Refining a minibinder against a RelE/ParE family toxin

The surface this binder covers is made of helices and neighbouring strands, with a hydrophobic patch bordered by charged, mostly basic, side chains. It belongs to a type II toxin-antitoxin system RelE/ParE family toxin from Cyclobacteriaceae.

Target sequence: MIKSYTVIFNPQVYDDIKDSLAHYRKETKSEILGQRFLKAVRTNIKKLNKNPLNYQIRYRDIRFLEIVPFPHLAHFRVDEENKIVRVEAIIHPVQDPNKWHSKTSL

The binder has 94 residues and meets this surface with its first two helices.

Starting sequence: SEEESEERIRDLRGLFLFMVDIIMDMMDSGASPEALAIHLRNFLRIVRRNLRELSPEELEEFASGLGMTEEEFSREMRRYRELLEEAEEEVREQ

Backbone model:
Amino acid sequence: MIKSYTVIFNPQVYDDIKDSLAHYRKETKSEILGQRFLKAVRTNIKKLNKNPLNYQIRYRDIRFLEIVPFPHLAHFRVDEENKIVRVEAIIHPVQDPNKWHSKTSL
Amino acid sequence: SEEESEERIRDLRGLFLFMVDIIMDMMDSGASPEALAIHLRNFLRIVRRNLRELSPEELEEFASGLGMTEEEFSREMRRYRELLEEAEEEVREQ
Repeated sequence: MIKSYTVIFNPQVYDDIKDSLAHYRKETKSEILGQRFLKAVRTNIKKLNKNPLNYQIRYRDIRFLEIVPFPHLAHFRVDEENKIVRVEAIIHPVQDPNKWHSKTSL
Repeated sequence: SEEESEERIRDLRGLFLFMVDIIMDMMDSGASPEALAIHLRNFLRIVRRNLRELSPEELEEFASGLGMTEEEFSREMRRYRELLEEAEEEVREQ
């Protein structure tokens, strides 16, 4: 039997999502794009239930998941022993890479 | 002001519904009691933190936008606490 991974979120991710909702609302004056973003996060995160190790390590032990069709990346790490994927942040890629390190150090 | 308050409430409802969707997805897919407990615990903490900042009028507006009265919303939140307790009990029995 193939065992799947369980995805858990660092609580910081919910703040990242809230920030993205505010951003899209302010940019477009509409809730529509924010709603699409939430659906995209939900849909793409499910991919990590299977084969999360197929994603390339990008720095430290962090791997990236694209939140298609949005430019955001979910930064995640894998606990192979416990079959857990921990999503640490959802970050727009134009941000300073040094901010990635501070958001995912824990 | 009033416009900023309404915008904050709409964003909060979006986040709330997203977290509920994740919980439902986990339940539908048979996620472990441990994983479900982690998400429910974070859900309840985050909701409480954000709703604590709302005035009574703002809380009424928040619930109304979900299609609920404040009483119905309180009942729904008790349901999530019960789900957390059930999940935690299952973890202890393993």

All structures and binding outcomes here are computed, not measured. Each round makes one replacement in the reference, the best design so far, which at first is the starting sequence.

In round 1, introducing His39 to Phe into the binder's second helix sharply lowers its predicted affinity. Histidine forms a hydrogen bond with target Tyr14, whereas phenylalanine has no polar group and only grazes target Ile8, Phe9 and Tyr14. Binder Glu7 also loses its salt bridge to target Arg25, so the design seems to give up polar contacts for little in return.

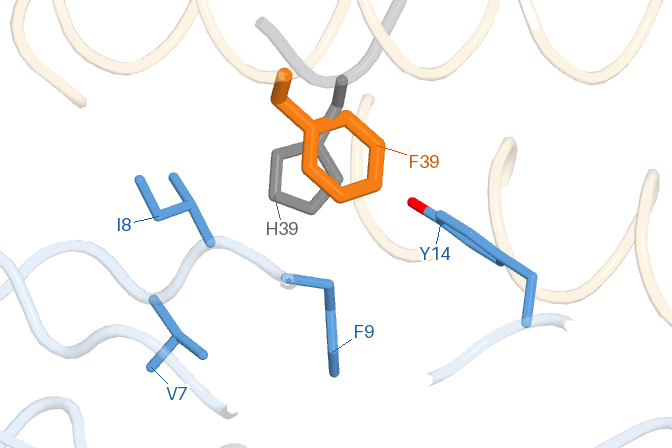
Binder His39 (gray) to Phe (orange), with target Val7, Ile8, Phe9 and Tyr14 in blue. Dashes in these pictures mark polar contacts in a single prediction; the description keeps to bonds found in a majority of the models.

Round 2 swaps in Asn42 to Phe on the second helix, and predicted binding ends up much weaker. Asparagine lightly brushes target Phe9, Pro11 and Tyr14, while phenylalanine settles against Pro11. The contacts do not explain the drop.

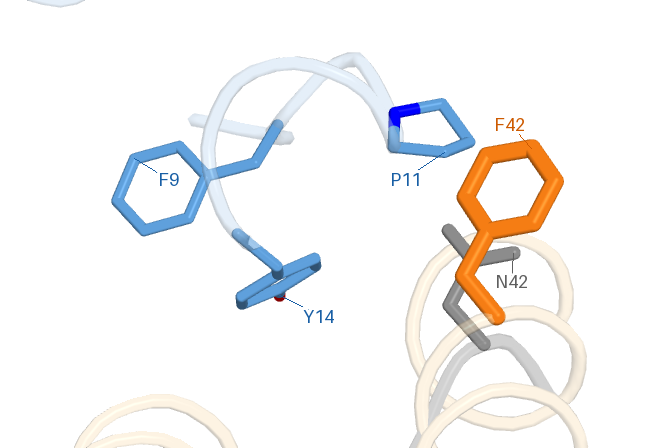
Binder Asn42 to Phe, with target Phe9, Pro11 and Tyr14.

The round 3 mutant, Asp25 to Glu on the first helix, is predicted to reduce affinity. Aspartate forms salt bridges with target Arg42 and Lys46, but the longer glutamate keeps only Lys46. Binder Ile22 and Arg45 gain packing, while His39 loses its hydrogen bond. Keeping a charge, it seems, does not guarantee keeping its partners.

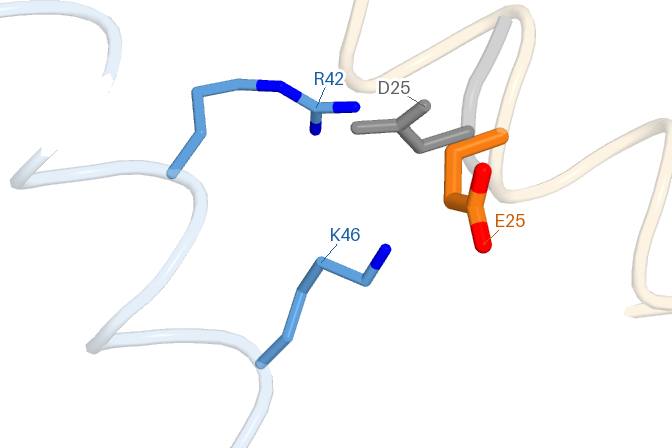
Binder Asp25 to Glu, with target Arg42 and Lys46.

With Ala35 to Asn included in round 4, the binder is expected to fall far short of the reference. This second-helix alanine rests against target Thr6. Asparagine keeps that contact and adds a hydrogen bond, but binder His39 loses its own to target Tyr14. The larger side chain may shift how the helix sits.

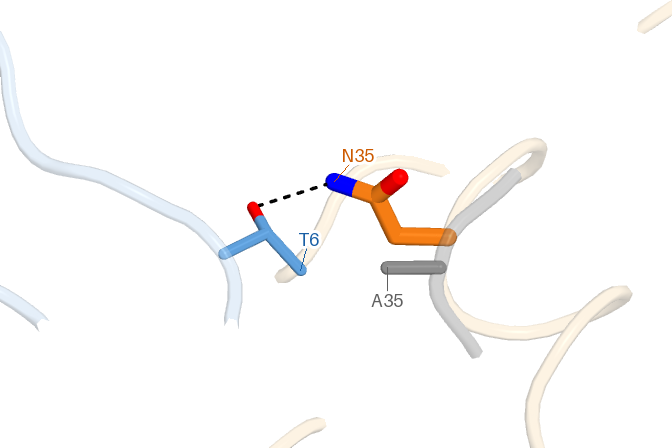
Binder Ala35 to Asn, with target Thr6.

In round 5, predicted affinity after Asp25 to Pro stands far below that of the reference. The salt bridges to target Arg42 and Lys46 vanish, as does the hydrogen bond from binder His39, and new contacts elsewhere with target Phe9 and Pro11 do not compensate. Proline lacks a backbone amide hydrogen and probably disturbs the helix too.

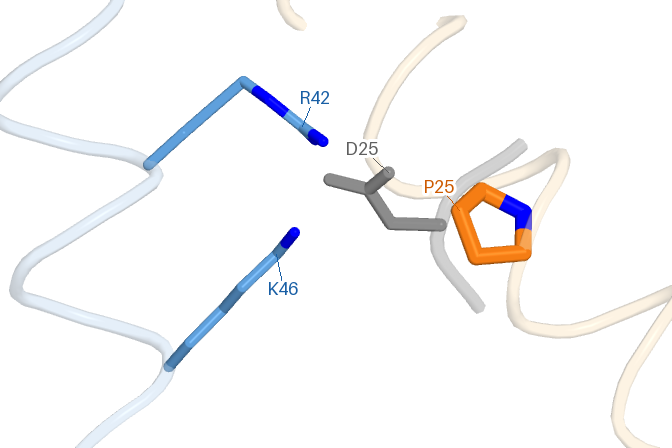
Binder Asp25 to Pro, with target Arg42 and Lys46.

Introducing Asp21 to Asn into the first helix in round 6 leaves predicted affinity about the same. The neutral amide loses the salt bridge to target Arg42 but still lies against it, suggesting that this charge is dispensable. The reference keeps Asp21, since only improvements carry forward.

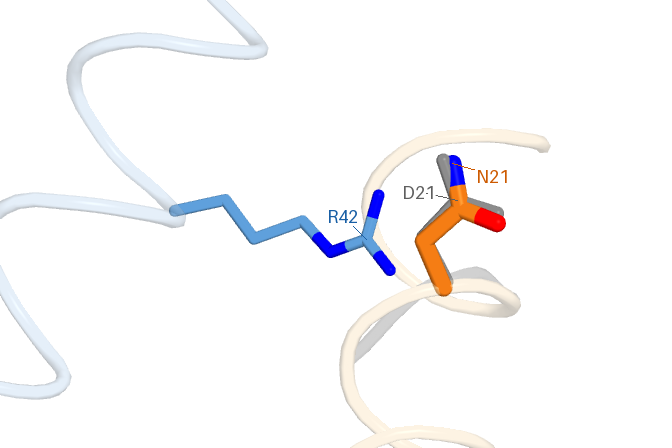
Binder Asp21 to Asn, with target Arg42.

Swap in Leu15 to Met for round 7, and the design ends up a much weaker predicted binder. From the first helix, leucine nestles among target Tyr14, Ile17 and Lys18. Methionine misses Ile17, binder His39 loses its hydrogen bond, and binder Arg10 approaches the like charge of target Arg25. Branched leucine may seat the helix better than flexible methionine.

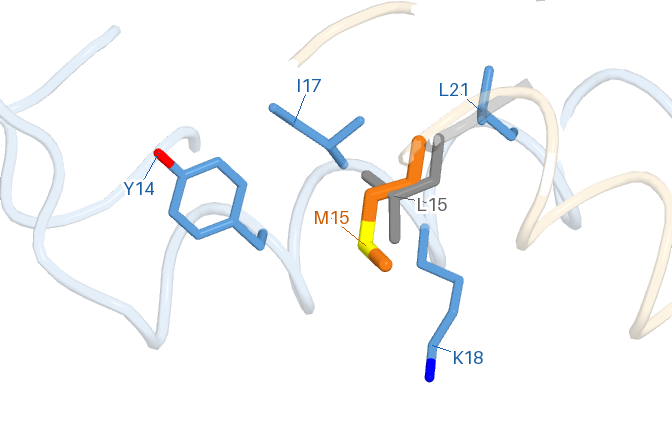
Binder Leu15 to Met, with target Tyr14, Ile17, Lys18 and Leu21.

The round 8 mutant, Ile38 to Glu on the second helix, is computed to enhance affinity. Glutamate preserves isoleucine's contact with target Ile8 and adds a salt bridge to target Arg86, both on strands. Binder Ala35 now reaches Ile8 too. These gains apparently outweigh losing the binder's Glu7 salt bridge and the packing of its Leu15 and Asp25 against target Ile17 and Lys46, respectively. This design becomes the reference.

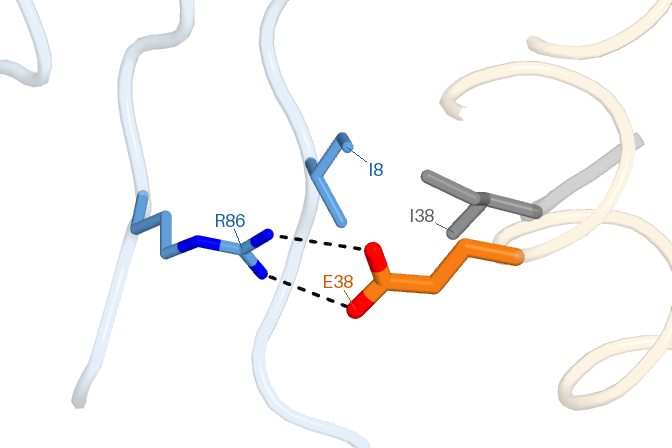
Binder Ile38 to Glu, with target Ile8 and Arg86.

With Gly14 to Leu included in round 9, the binder is expected to outbind the reference. Glycine, on the first helix, scarcely reaches target Gln35 and Leu38, whereas leucine fits against target Leu21 and Gln35. It probably fills empty space, and it also favors a helix more than glycine does. Among other shifts, binder Glu7 regains its salt bridge and Ile22 eases away from target Arg42. Leu14 joins Glu38 in the reference.

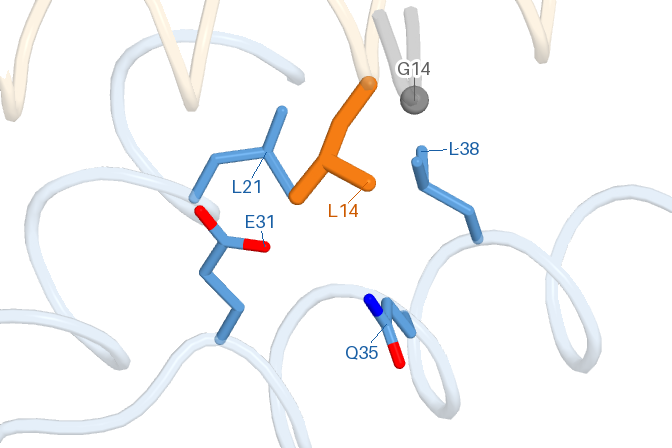
Binder Gly14 to Leu, with target Leu21, Glu31, Gln35 and Leu38.

Round 10 repeats His39 to Phe, and predicted affinity stands below that of the new reference. Histidine now only skims target Tyr14. Phenylalanine presses against it, but binder Phe18 loses its contact with that ring, and binder Asp21 and Asp25 lose packing. A local gain seems to come at the expense of other positions.

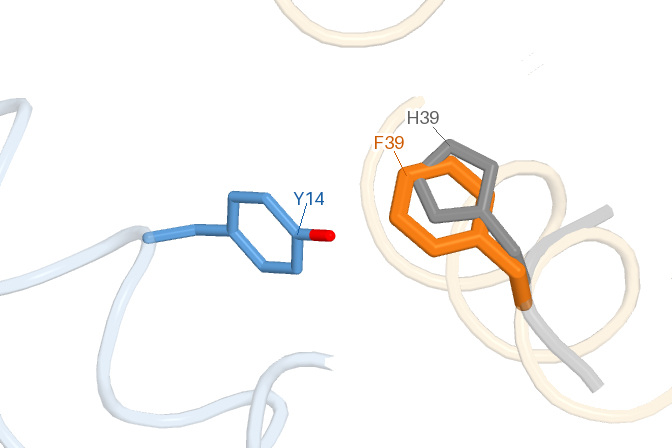
Binder His39 to Phe, with target Tyr14.

In round 11, introducing Ile22 to Met into the first helix keeps predicted affinity roughly unchanged. A glancing contact with target Arg42 gives way to packing against target Phe9, with no evident benefit, so Ile22 stays.

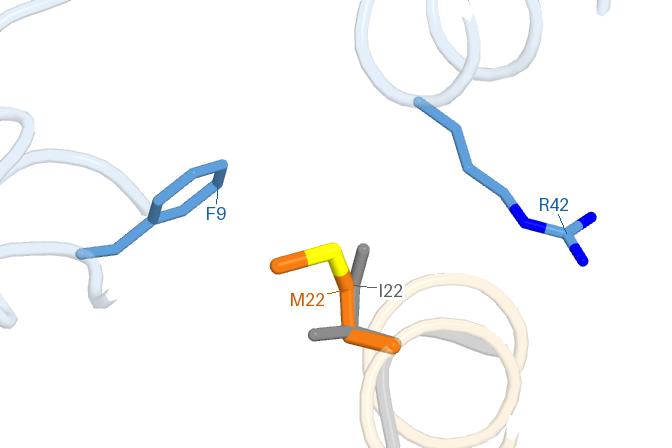
Binder Ile22 to Met, with target Phe9 and Arg42.

Swap in Phe18 to Tyr for round 12, and modelled binding ends up weaker. This first-helix ring sits among target Phe9, Tyr14, Ile17, Leu38, Val41 and Arg42. Tyrosine keeps these neighbours except Tyr14, while binder Asp11 and Asp25 lose packing. A largely hydrophobic pocket is probably a poor home for the added hydroxyl.

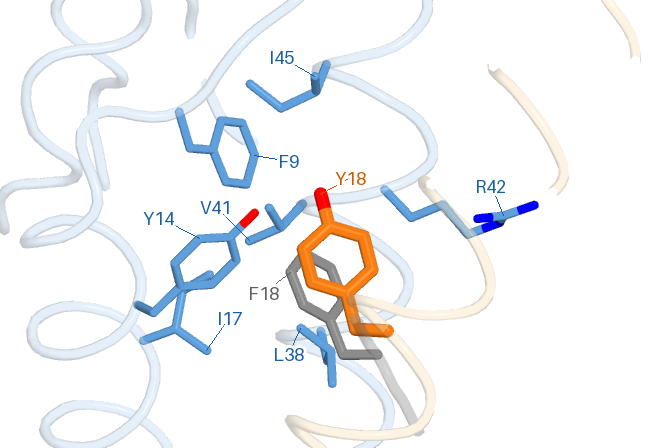
Binder Phe18 to Tyr, with target Phe9, Tyr14, Ile17, Leu38, Val41, Arg42 and Ile45.

The round 13 mutant, Asp11 to Asn on the first helix, is predicted to be about neutral for affinity. A salt bridge to target Arg25 gives way to hydrogen bonds with that arginine and the backbone of target Leu21. Binder Glu7 also loses its bridge, and binder Arg10 moves against the positive Arg25. Gains and losses may cancel, and Asp11 stays.

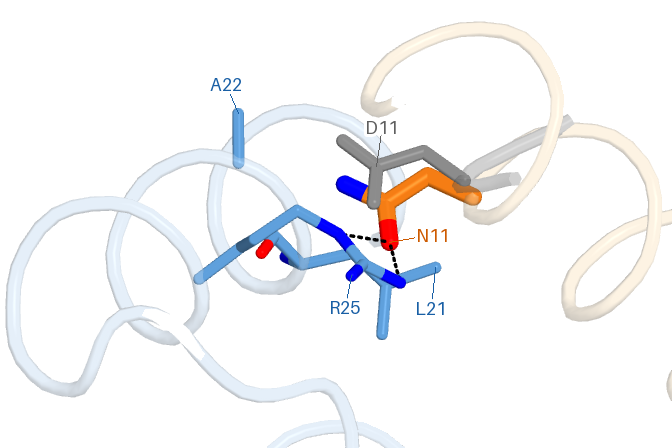
Binder Asp11 to Asn, with target Leu21, Ala22 and Arg25.

With Asp21 to Glu included in round 14, the binder is expected to track the reference closely. Both acids lie along target Arg42 and pair with its charge, so the extra length seems to matter little. The reference is unchanged.

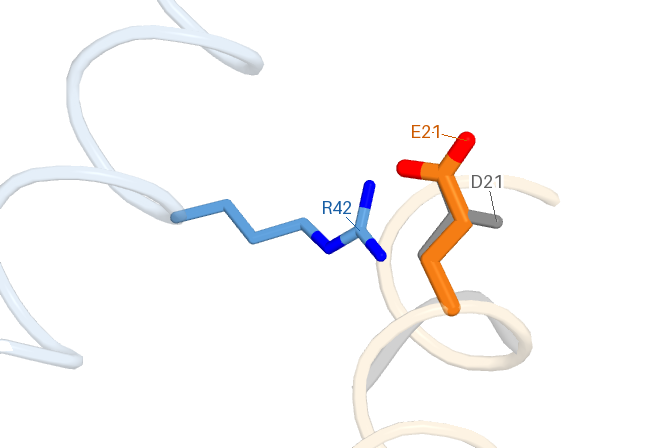
Binder Asp21 to Glu, with target Arg42.

In round 15, computed affinity after Glu7 to Leu stands about level with that of the reference. Leucine, early in the first helix, still leans on target Arg25 but cannot form glutamate's salt bridge. Packing may suffice here, though Glu7 is retained.

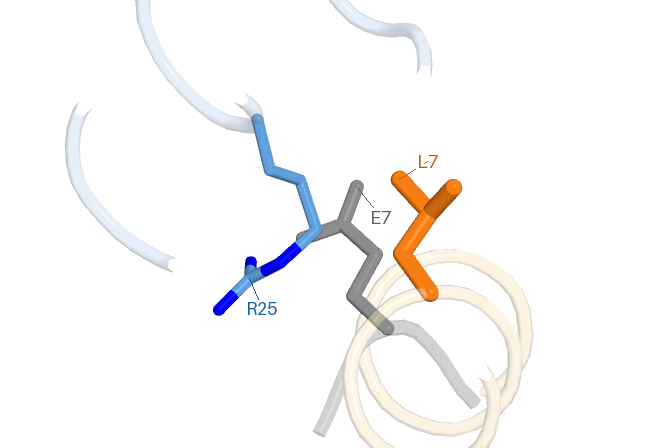
Binder Glu7 to Leu, with target Arg25.

Introducing Asp25 to Trp in round 16 keeps predicted affinity much as it is. Tryptophan gives up the salt bridges but spreads across target Val7, Arg42, Ile45 and Lys46. Binder His39 gains a hydrogen bond to the target backbone, while binder Phe18 and Ala35 lose some packing. Broad contact may compensate for aspartate's bridges in a way glutamate and proline cannot. Asp25 stays.

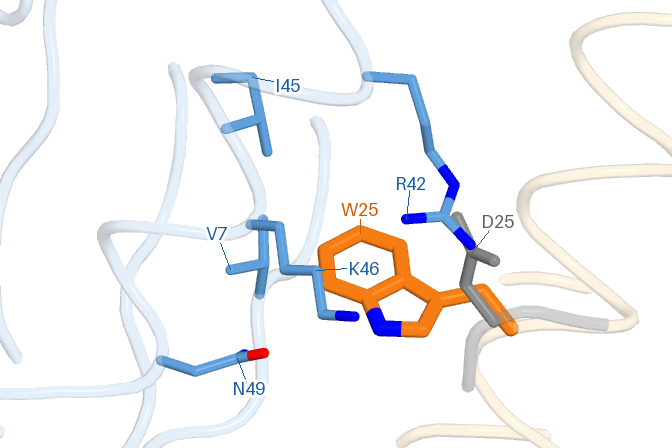
Binder Asp25 to Trp, with target Val7, Arg42, Ile45, Lys46 and Asn49.

Swap in Arg49 to Asn for round 17, and the design is predicted to bind much like the reference. This second-helix arginine forms a salt bridge with target Asp15, while asparagine finds no lasting partner. The bridge appears to add little, and the reference stands.

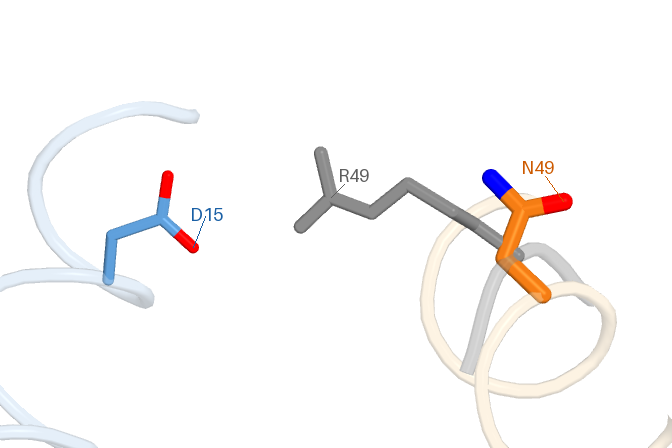
Binder Arg49 to Asn, with target Asp15.

The best design overall carries Ile38 to Glu and Gly14 to Leu. It is predicted to bind better than the starting design, and its interface is modelled with confidence.

Final sequence: SEEESEERIRDLRLLFLFMVDIIMDMMDSGASPEALAEHLRNFLRIVRRNLRELSPEELEEFASGLGMTEEEFSREMRRYRELLEEAEEEVREQ

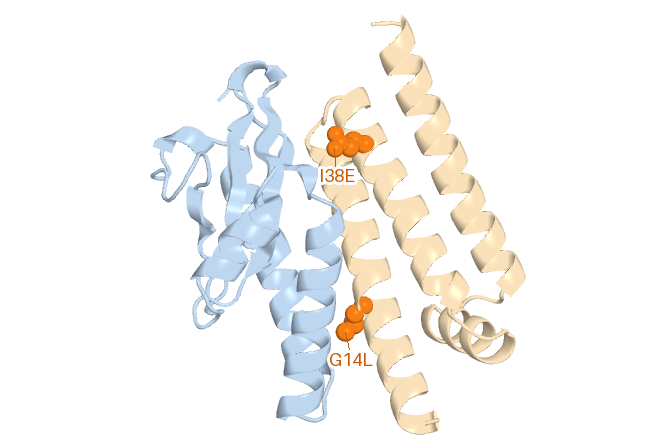
The final complex, with the target pale blue, the binder pale orange, and binder Leu14 and Glu38 as orange spheres.

For this target, the predictions favor a hydrophobic centre on the binder's first helix: Phe18 in the pocket, Leu15 against target Tyr14 and Lys18, and Leu14 against target Leu21 and Gln35. On the second helix, they favor Glu38, which both touches target Ile8 and pairs with target Arg86. Binder position 25 suits either an aspartate bridging target Arg42 and Lys46 or a tryptophan covering them. The charges at binder positions 7, 11, 21 and 49 look negotiable, at least one at a time.

The predictions disfavor a hydroxyl on the binder's Phe18, methionine at 15, and glutamate or proline at 25. Along the second helix, they prefer Ala35 to asparagine, and His39 and Asn42 to phenylalanine, even where the larger side chain makes a new contact.